Substitutions in a minibinder against the sulfurtransferase SufU

The binder covers a patch of SufU, a zinc-dependent sulfurtransferase from Acetobacteraceae, where nonpolar helix residues and cysteine-bearing loops lie among several arginines. Every structure and binding effect described here is computed, with none measured experimentally.

Target sequence: MAQDDLYRTVVLERARTPRYAGPLAGAQLHGEGSNPLCGDRVKLQAGVDAQGRVTALRHETRGCAICAASADLMAERVAGQDSARISQMHAELVTAVETGIAPEGLGELSVFAPLHRHRSRIRCAMLPWSALIGMLNDDKDR

Starting binder, 89 residues: SKQDAFFEFQMYLFDLYDEYEENGGTEEAFREFMRKALEKAPEIDSALLDVVEELIREYSEEELYEIMQSEEGFDRFNGLTNEIFERLQ

Co-folded model of the target and the binder:
Amino acid sequence: MAQDDLYRTVVLERARTPRYAGPLAGAQLHGEGSNPLCGDRVKLQAGVDAQGRVTALRHETRGCAICAASADLMAERVAGQDSARISQMHAELVTAVETGIAPEGLGELSVFAPLHRHRSRIRCAMLPWSALIGMLNDDKDR
Amino acid sequence: SKQDAFFEFQMYLFDLYDEYEENGGTEEAFREFMRKALEKAPEIDSALLDVVEELIREYSEEELYEIMQSEEGFDRFNGLTNEIFERLQ
């Protein structure tokens, strides 16, 4: 009960009042992801320092509340992290949504752990992360 | 705002879908899904009734059930409601 209530509260709060929505002045990386079936779409803008750390991340989402909230929480958590840490967070989030067991380092992302019982929602929560990983991998290949 | 109400409605539709699957994904379970969506929409915001009524006007119940049963059917169903909501803004 408390986990599902917290999940719903956080999702609606972040979808309605995102903290990291909008453009990023001086963005060095751009990425995007979409689910063409439901029309969910995420656009990402990121700053990166000389060491490859993401200095700031902003998003523009169109779609469901879960996708919007996930993008906003993601932007908050990945600031200051390098790609290896971000990949680790992604894997930890995957574990949380598949098993219900959230590793300590996820912080507020742990609110998505209840999705292990609601598998239809997992794709929405993971779309922003797929877009981010893709954006960062493209940067490495360049 | 209408977008805030739609977010809440989307979360409710996910709950209804979980019930639909739990009840075997039958046509009867789908009718109950639709009945509850129609009932709940105006409780959240009167504009959401317009969305659900437009969906039912554009698609028969049989067509919507076929969509829901298809591969990734709930995503497709959500896509229809999202498009209608955006169009009615």

In the binder's first helix, Phe7, Gln10, Met11 and Phe14 cover the area around target Cys64, Ala65 and Ile66, while acidic side chains pair with target Arg8, Arg16 and Arg121. Its fifth helix runs past target Leu37, Cys38 and Arg123. Each variant is made from, and compared with, the parent sequence, meaning the best design so far.

Variant 1 carries F7V/D15Y, and computed binding goes down sharply. Binder Val7 still touches target Ala15 and Arg16 but falls short of Cys64 and Ala65. Binder Tyr15 gives up the aspartate's salt bridges to target Arg8 and Arg121. Either loss could account for the drop.

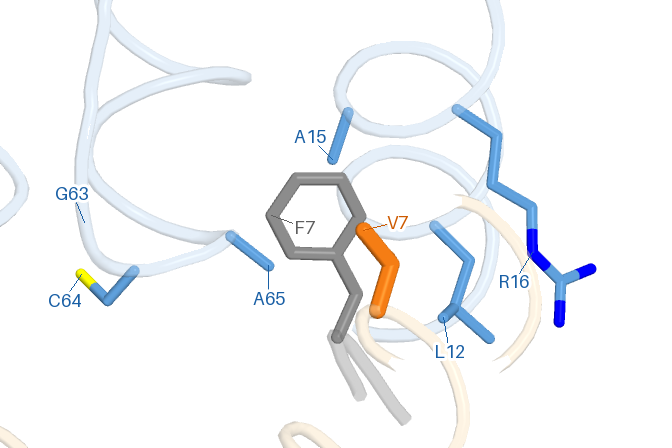
F7V near target Ala15, Arg16, Cys64 and Ala65, with the old side chain gray, the new one orange and target residues blue. These views use one predicted model apiece and draw its polar contacts as dashes; the text goes by what most predictions agree on, which may be fewer bonds.

Variant 2, D15R/F74V, is a much poorer predicted binder. Binder position 15 loses its salt bridges and now holds a positive charge beside target Arg8, probably turning attraction into repulsion. Binder Val74 rests against target Ser120, which the phenylalanine only grazed.

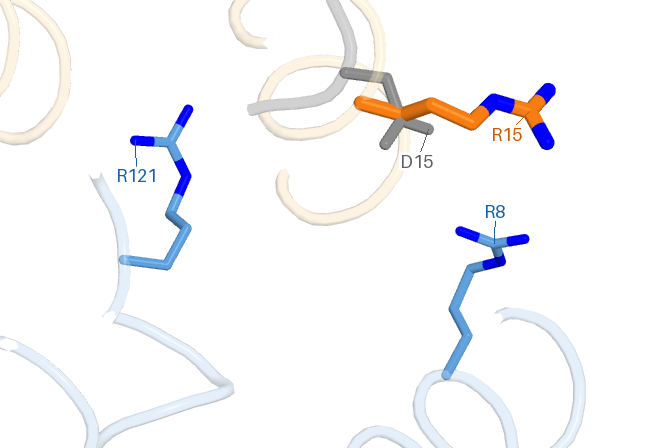
D15R beside target Arg8 and Arg121.

In variant 3, Q10V/E86Y is predicted to diminish binding greatly. Valine cannot reproduce the hydrogen bond from binder Gln10 to the backbone of target Ala65, and it scarcely reaches Cys64. On the fifth helix, the neutral tyrosine forfeits the salt bridge from binder Glu86 to target Arg62.

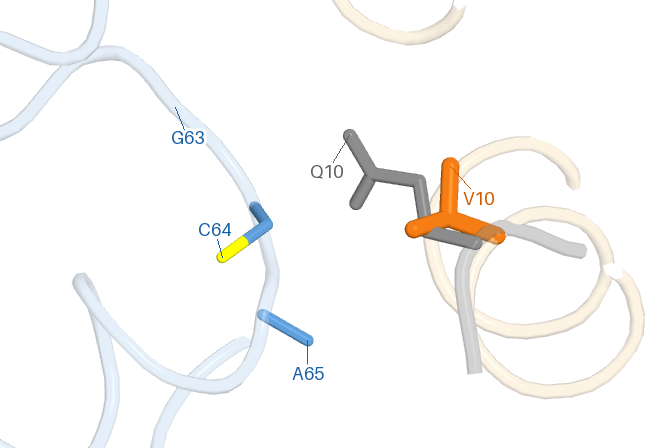
Q10V with target Gly63, Cys64 and Ala65.

Variant 4, F14Q/Y17D, is expected to be a weaker binder. Binder Phe14 lay against target Ile66 and Arg121, whereas the glutamine hydrogen-bonds to target Tyr7. Binder Asp17 loses the tyrosine's contact with target Ser120. The new polar bond apparently cannot replace the aromatic packing.

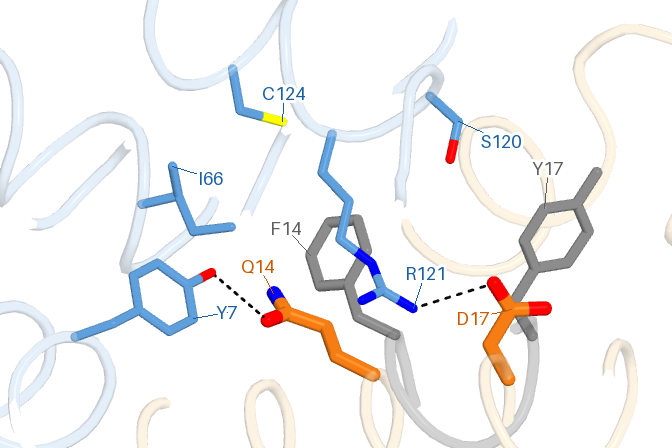
F14Q/Y17D among target Tyr7, Ile66, Ser120 and Arg121.

With Q10M/F14Q in variant 5, computed binding falls steeply. Binder Met10 lies against target Cys64 and Ala65, but its side chain has no donor for the bond to Ala65's backbone. Binder Gln14 keeps a backbone hydrogen bond to target Arg121 while losing the ring's packing there and at Ile66.

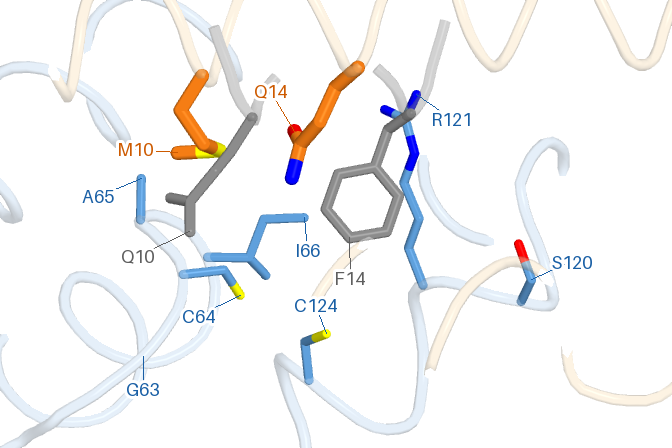
Q10M/F14Q near target Cys64, Ala65, Ile66 and Arg121.

Variant 6, F7Y/E72R, is a better predicted binder and becomes the parent sequence. Binder Tyr7 keeps a ring against target Ala15, Arg16 and Ala65, though it leaves Cys64. In a binder loop, Arg72 still touches target Leu37 and trades a salt bridge with Arg123 for packing against it, despite the like charges. These changes do not readily explain the gain. New contacts elsewhere may help: binder Phe14, Phe74 and Asn78 meet target Cys64, Ser120 and Cys38, respectively.

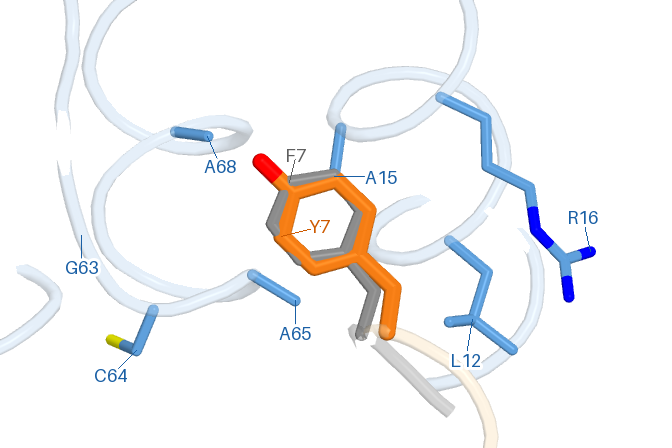
F7Y beside target Ala15, Arg16, Cys64 and Ala65.

Variant 7 introduces R72D/D75M, and computed binding goes down. Binder Asp72 forms a salt bridge to target Arg123, but Met75, in the fifth helix, loses its position's bridge to that arginine and the hydrogen bond to target Asn35. An acid may be more useful at position 75 than at 72.

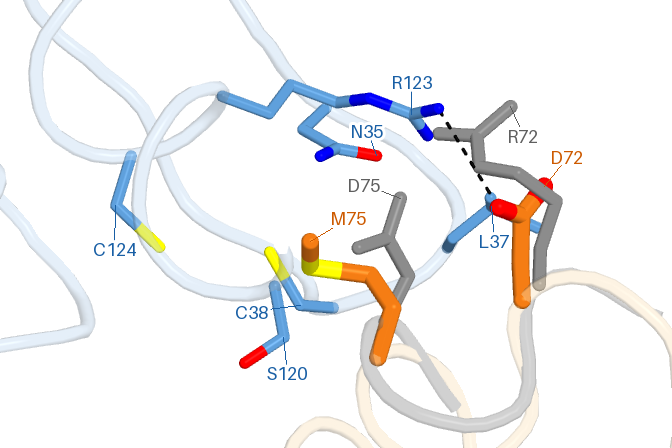
R72D/D75M with target Asn35, Leu37, Cys38 and Arg123.

Q10L/R72L, variant 8, is expected to be a far weaker binder. Binder Leu10 touches target Cys64 and Ala65 without the glutamine's hydrogen bond, and binder Leu72 keeps target Leu37 but leaves Arg123. Binder Asp4 and Met11 also lose contacts, suggesting a less snug first helix.

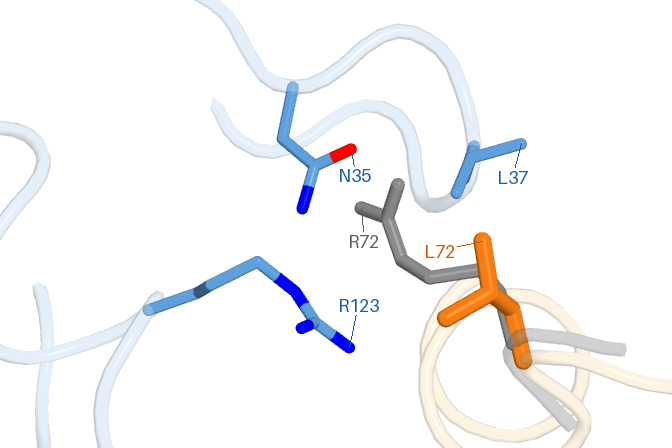
R72L near target Asn35, Leu37 and Arg123.

Variant 9, Y7N/F14L, is predicted to diminish binding substantially. Binder Asn7 retains only target Ala65, and binder Leu14 stays on target Arg121 but loses Cys64 and Ile66. Polar contacts from binder Asp4, Glu8 and Gln10 disappear too, so the rings may help seat the whole helix.

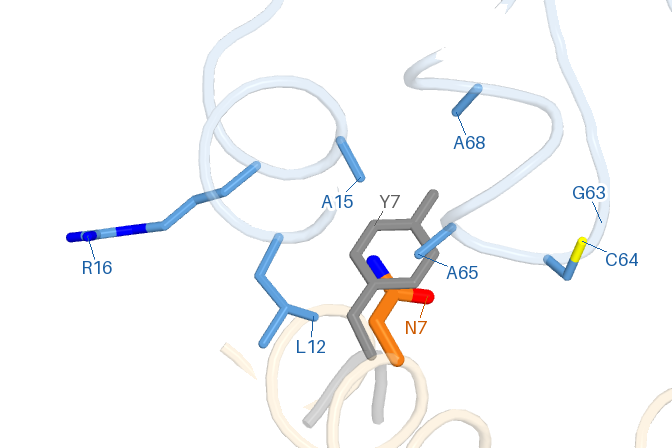
Y7N with target Ala15, Arg16 and Ala65.

For variant 10, Y7F/D18P, computed binding drops a long way. Binder Phe7 touches the same target residues as the tyrosine. Binder Pro18 loses the aspartate's hydrogen bond to target His118 and salt bridge to Arg121, and proline can distort a helix. It is the likelier cause, though it is not tested alone.

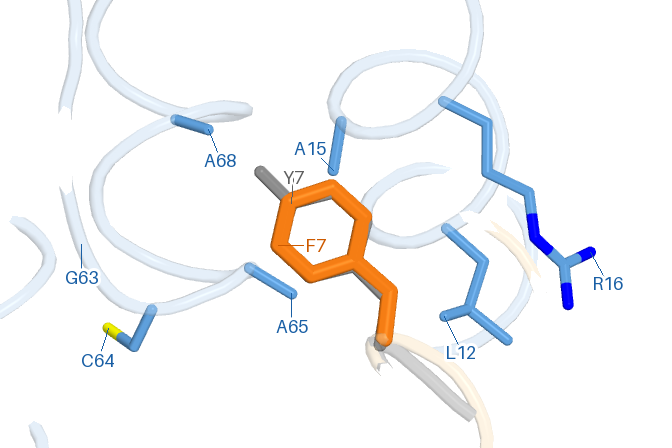
Y7F near target Ala15, Arg16 and Ala65.

Variant 11, D4T/D15P, is a poorer predicted binder. Binder Thr4 stays against target Arg16 but loses the backbone hydrogen bond to it. Binder Pro15 only brushes target Arg8 and Arg121, leaving them without the aspartate's complementary charge.

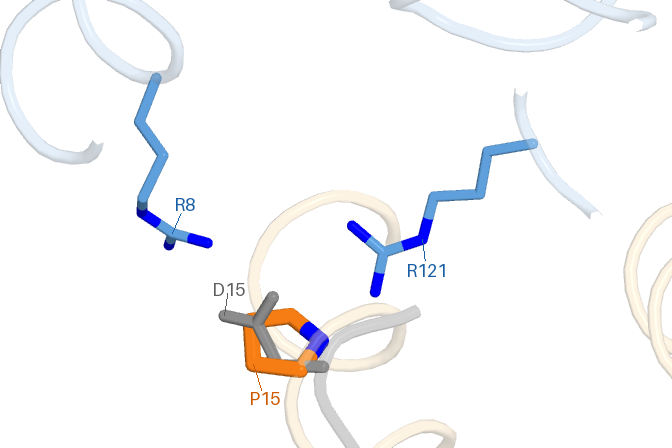
D15P with target Arg8 and Arg121.

Q10Y/R72Y makes variant 12 a much weaker binder in the prediction. Binder Tyr10 preserves the hydrogen bond to target Ala65, so that bond alone is not enough, and binder Tyr72 loses contact with target Arg123. The salt bridge from binder Glu8 to target Arg16 also goes, perhaps because the bulky ring at position 10 shifts the helix.

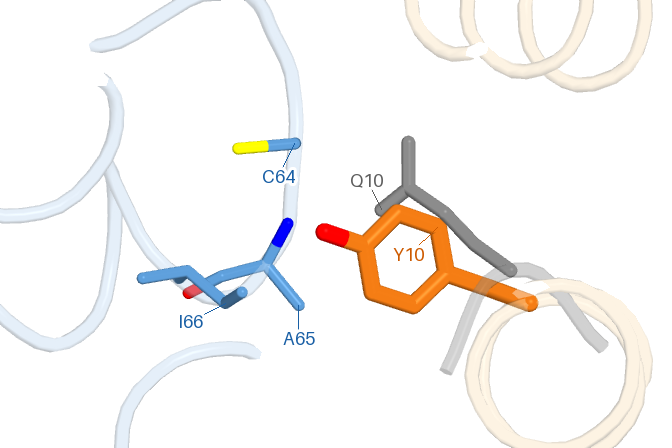
Q10Y beside target Cys64, Ala65 and Ile66.

Variant 13 carries Y12D/N82L, and computed binding goes up. Binder Tyr12 had no lasting target contact, whereas Asp12 forms a salt bridge with target Arg8. Binder Leu82 exchanges hydrogen bonds to target Cys38 and Asp40 for packing over Gly39 and Gly63, whose lack of side chains plausibly leaves room for it. Either substitution may be responsible, and both enter the parent sequence.

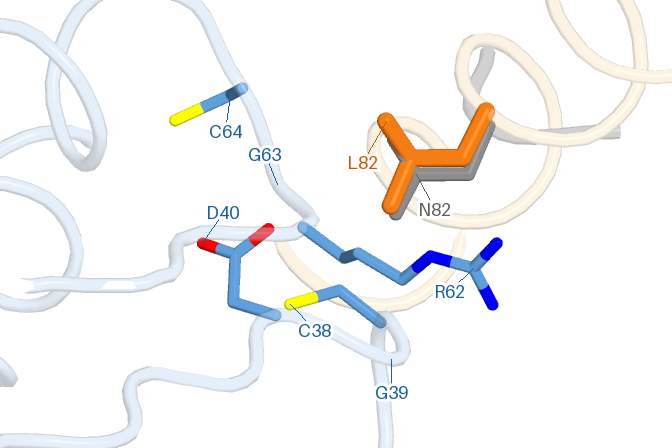
N82L among target Cys38, Gly39, Asp40 and Gly63.

In variant 14, Y7I/M11V is predicted to diminish binding. Binder Met11 spanned target Tyr7, Val11, Leu12, Ala65 and Ile66, while the short valine reaches only Arg8 and Leu12. Binder Ile7 also loses target Ala65, so this nonpolar patch appears less well filled.

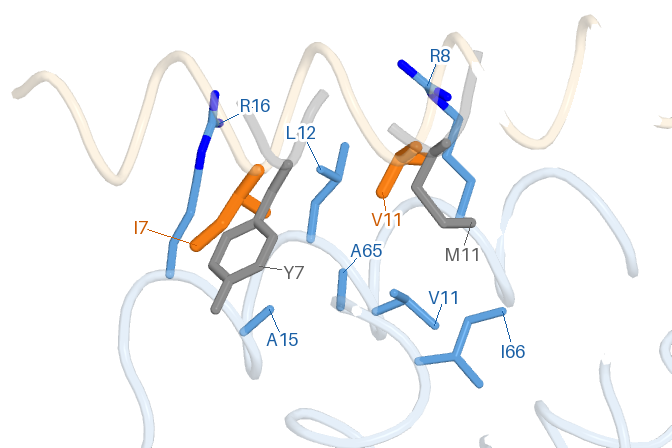
Y7I/M11V near target Arg8, Leu12, Ala15, Ala65 and Ile66.

Variant 15, Y7I/D75I, is a far poorer predicted binder. Binder Ile7 again misses target Ala65. Binder Ile75 rests against target Cys38 and Arg123, but a hydrocarbon cannot supply the aspartate's salt bridge to that arginine or its hydrogen bond to target Asn35.

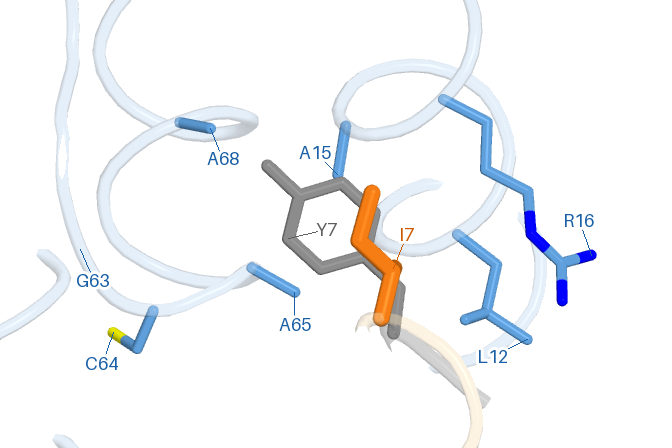
Y7I with target Ala15, Arg16 and Ala65.

With Q10L/D75W, variant 16 is expected to bind much more weakly. The substitutions remove the side chains that bonded to target Ala65, Asn35 and Arg123. The binder's modelled placement is too uncertain to say what the new residues touch.

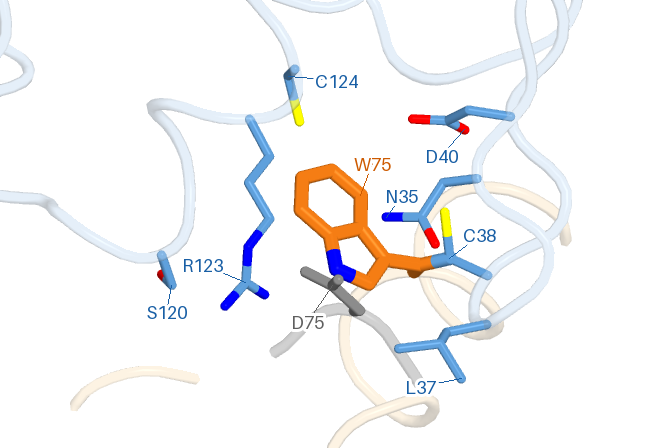
D75W near target Asn35, Leu37 and Arg123.

Variant 17 tests E21D/F74V, and computed binding goes down markedly. Binder position 21 loses only a glancing contact with target Ser120. Binder Val74 keeps target Ser120 but no longer reaches Arg121, and binder Arg72 parts from target Arg123. These modest changes do not fully explain so large a drop.

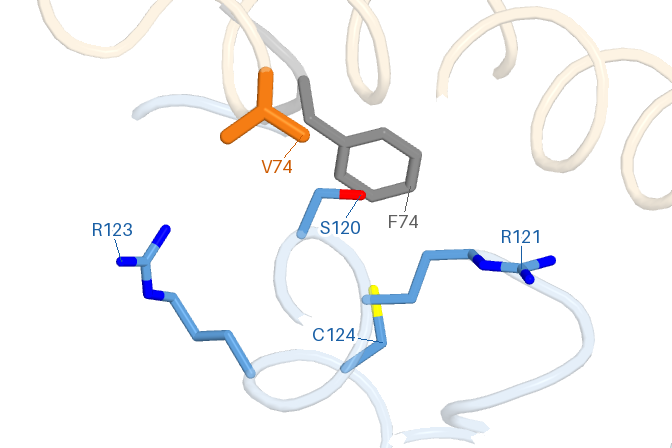
F74V beside target Ser120, Arg121 and Arg123.

D4Q/D75I, in variant 18, is predicted to diminish binding severely. Binder Gln4 still touches target Arg16, now hydrogen-bonding to its backbone. Binder Ile75 contacts target Leu37 and Cys38 but again lacks the polar links to Asn35 and Arg123, which seems the greater cost.

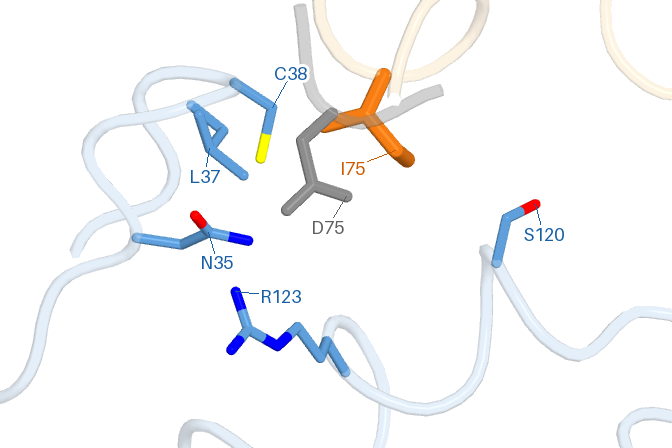
D75I with target Asn35, Leu37, Cys38 and Arg123.

Variant 19, K2R/N78R, is predicted to boost binding, and both substitutions are kept. Binder Arg78 retains the asparagine's contact with target Cys38 and adds a salt bridge to Asp40. Binder Gln10 gains a hydrogen bond to the backbone of target Gly63, although binder Phe74 loses its packing. Position 2 has no stable target contact before or after, so Arg78 is the more plausible contributor, though its effect is not isolated.

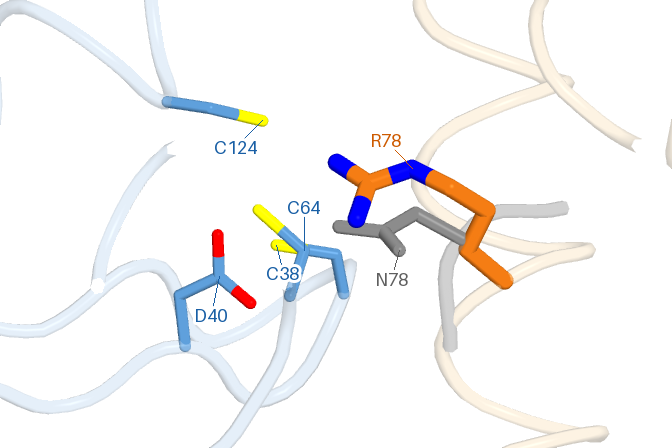
N78R near target Cys38, Asp40, Cys64 and Cys124.

The best design overall is variant 19, which carries K2R/F7Y/Y12D/E72R/N78R/N82L. It is a far better predicted binder than the start, with a confidently modelled interface.

Final sequence: SRQDAFYEFQMDLFDLYDEYEENGGTEEAFREFMRKALEKAPEIDSALLDVVEELIREYSEEELYEIMQSERGFDRFRGLTLEIFERLQ

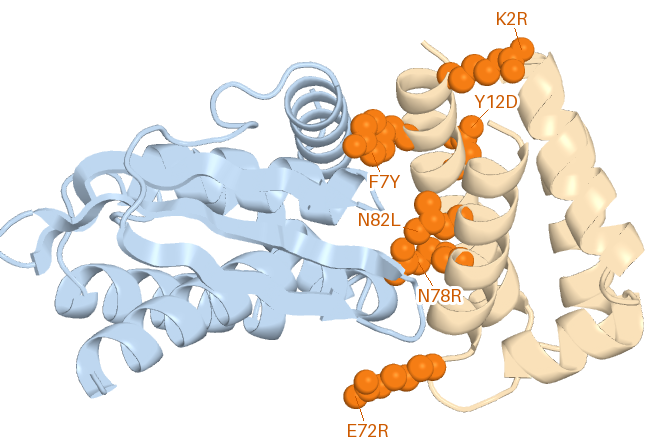
The whole final complex, with the target pale blue, the binder pale orange and side chains that differ from the start as orange spheres.

Because substitutions come in pairs, the preferences of single positions are inferences. On the binder's first helix, the predictions favor aromatic rings at 7 and 14 and a long nonpolar methionine at 11, covering target Ala65, Ile66 and their neighbors. Glutamine at 10 suits the target backbone beside them. Around this center they favor acids, with binder positions 12, 15 and 18 facing target Arg8 and Arg121, while binder Asp4 and Glu8 remain against target Arg16.

On the fifth helix, the predictions favor aspartate at 75 for target Asn35 and Arg123, arginine at 78 for target Asp40, leucine at 82 over the target glycines, and glutamate at 86 for target Arg62. Binder Arg72 and Phe74 are also preferred, for less evident reasons. The changes to avoid are those that accompany weaker computed binding: smaller side chains at 7, 11, 14 or 74, nonpolar or aromatic replacements at 10 or 75, positive charge at 15, and proline in place of the first helix's acids.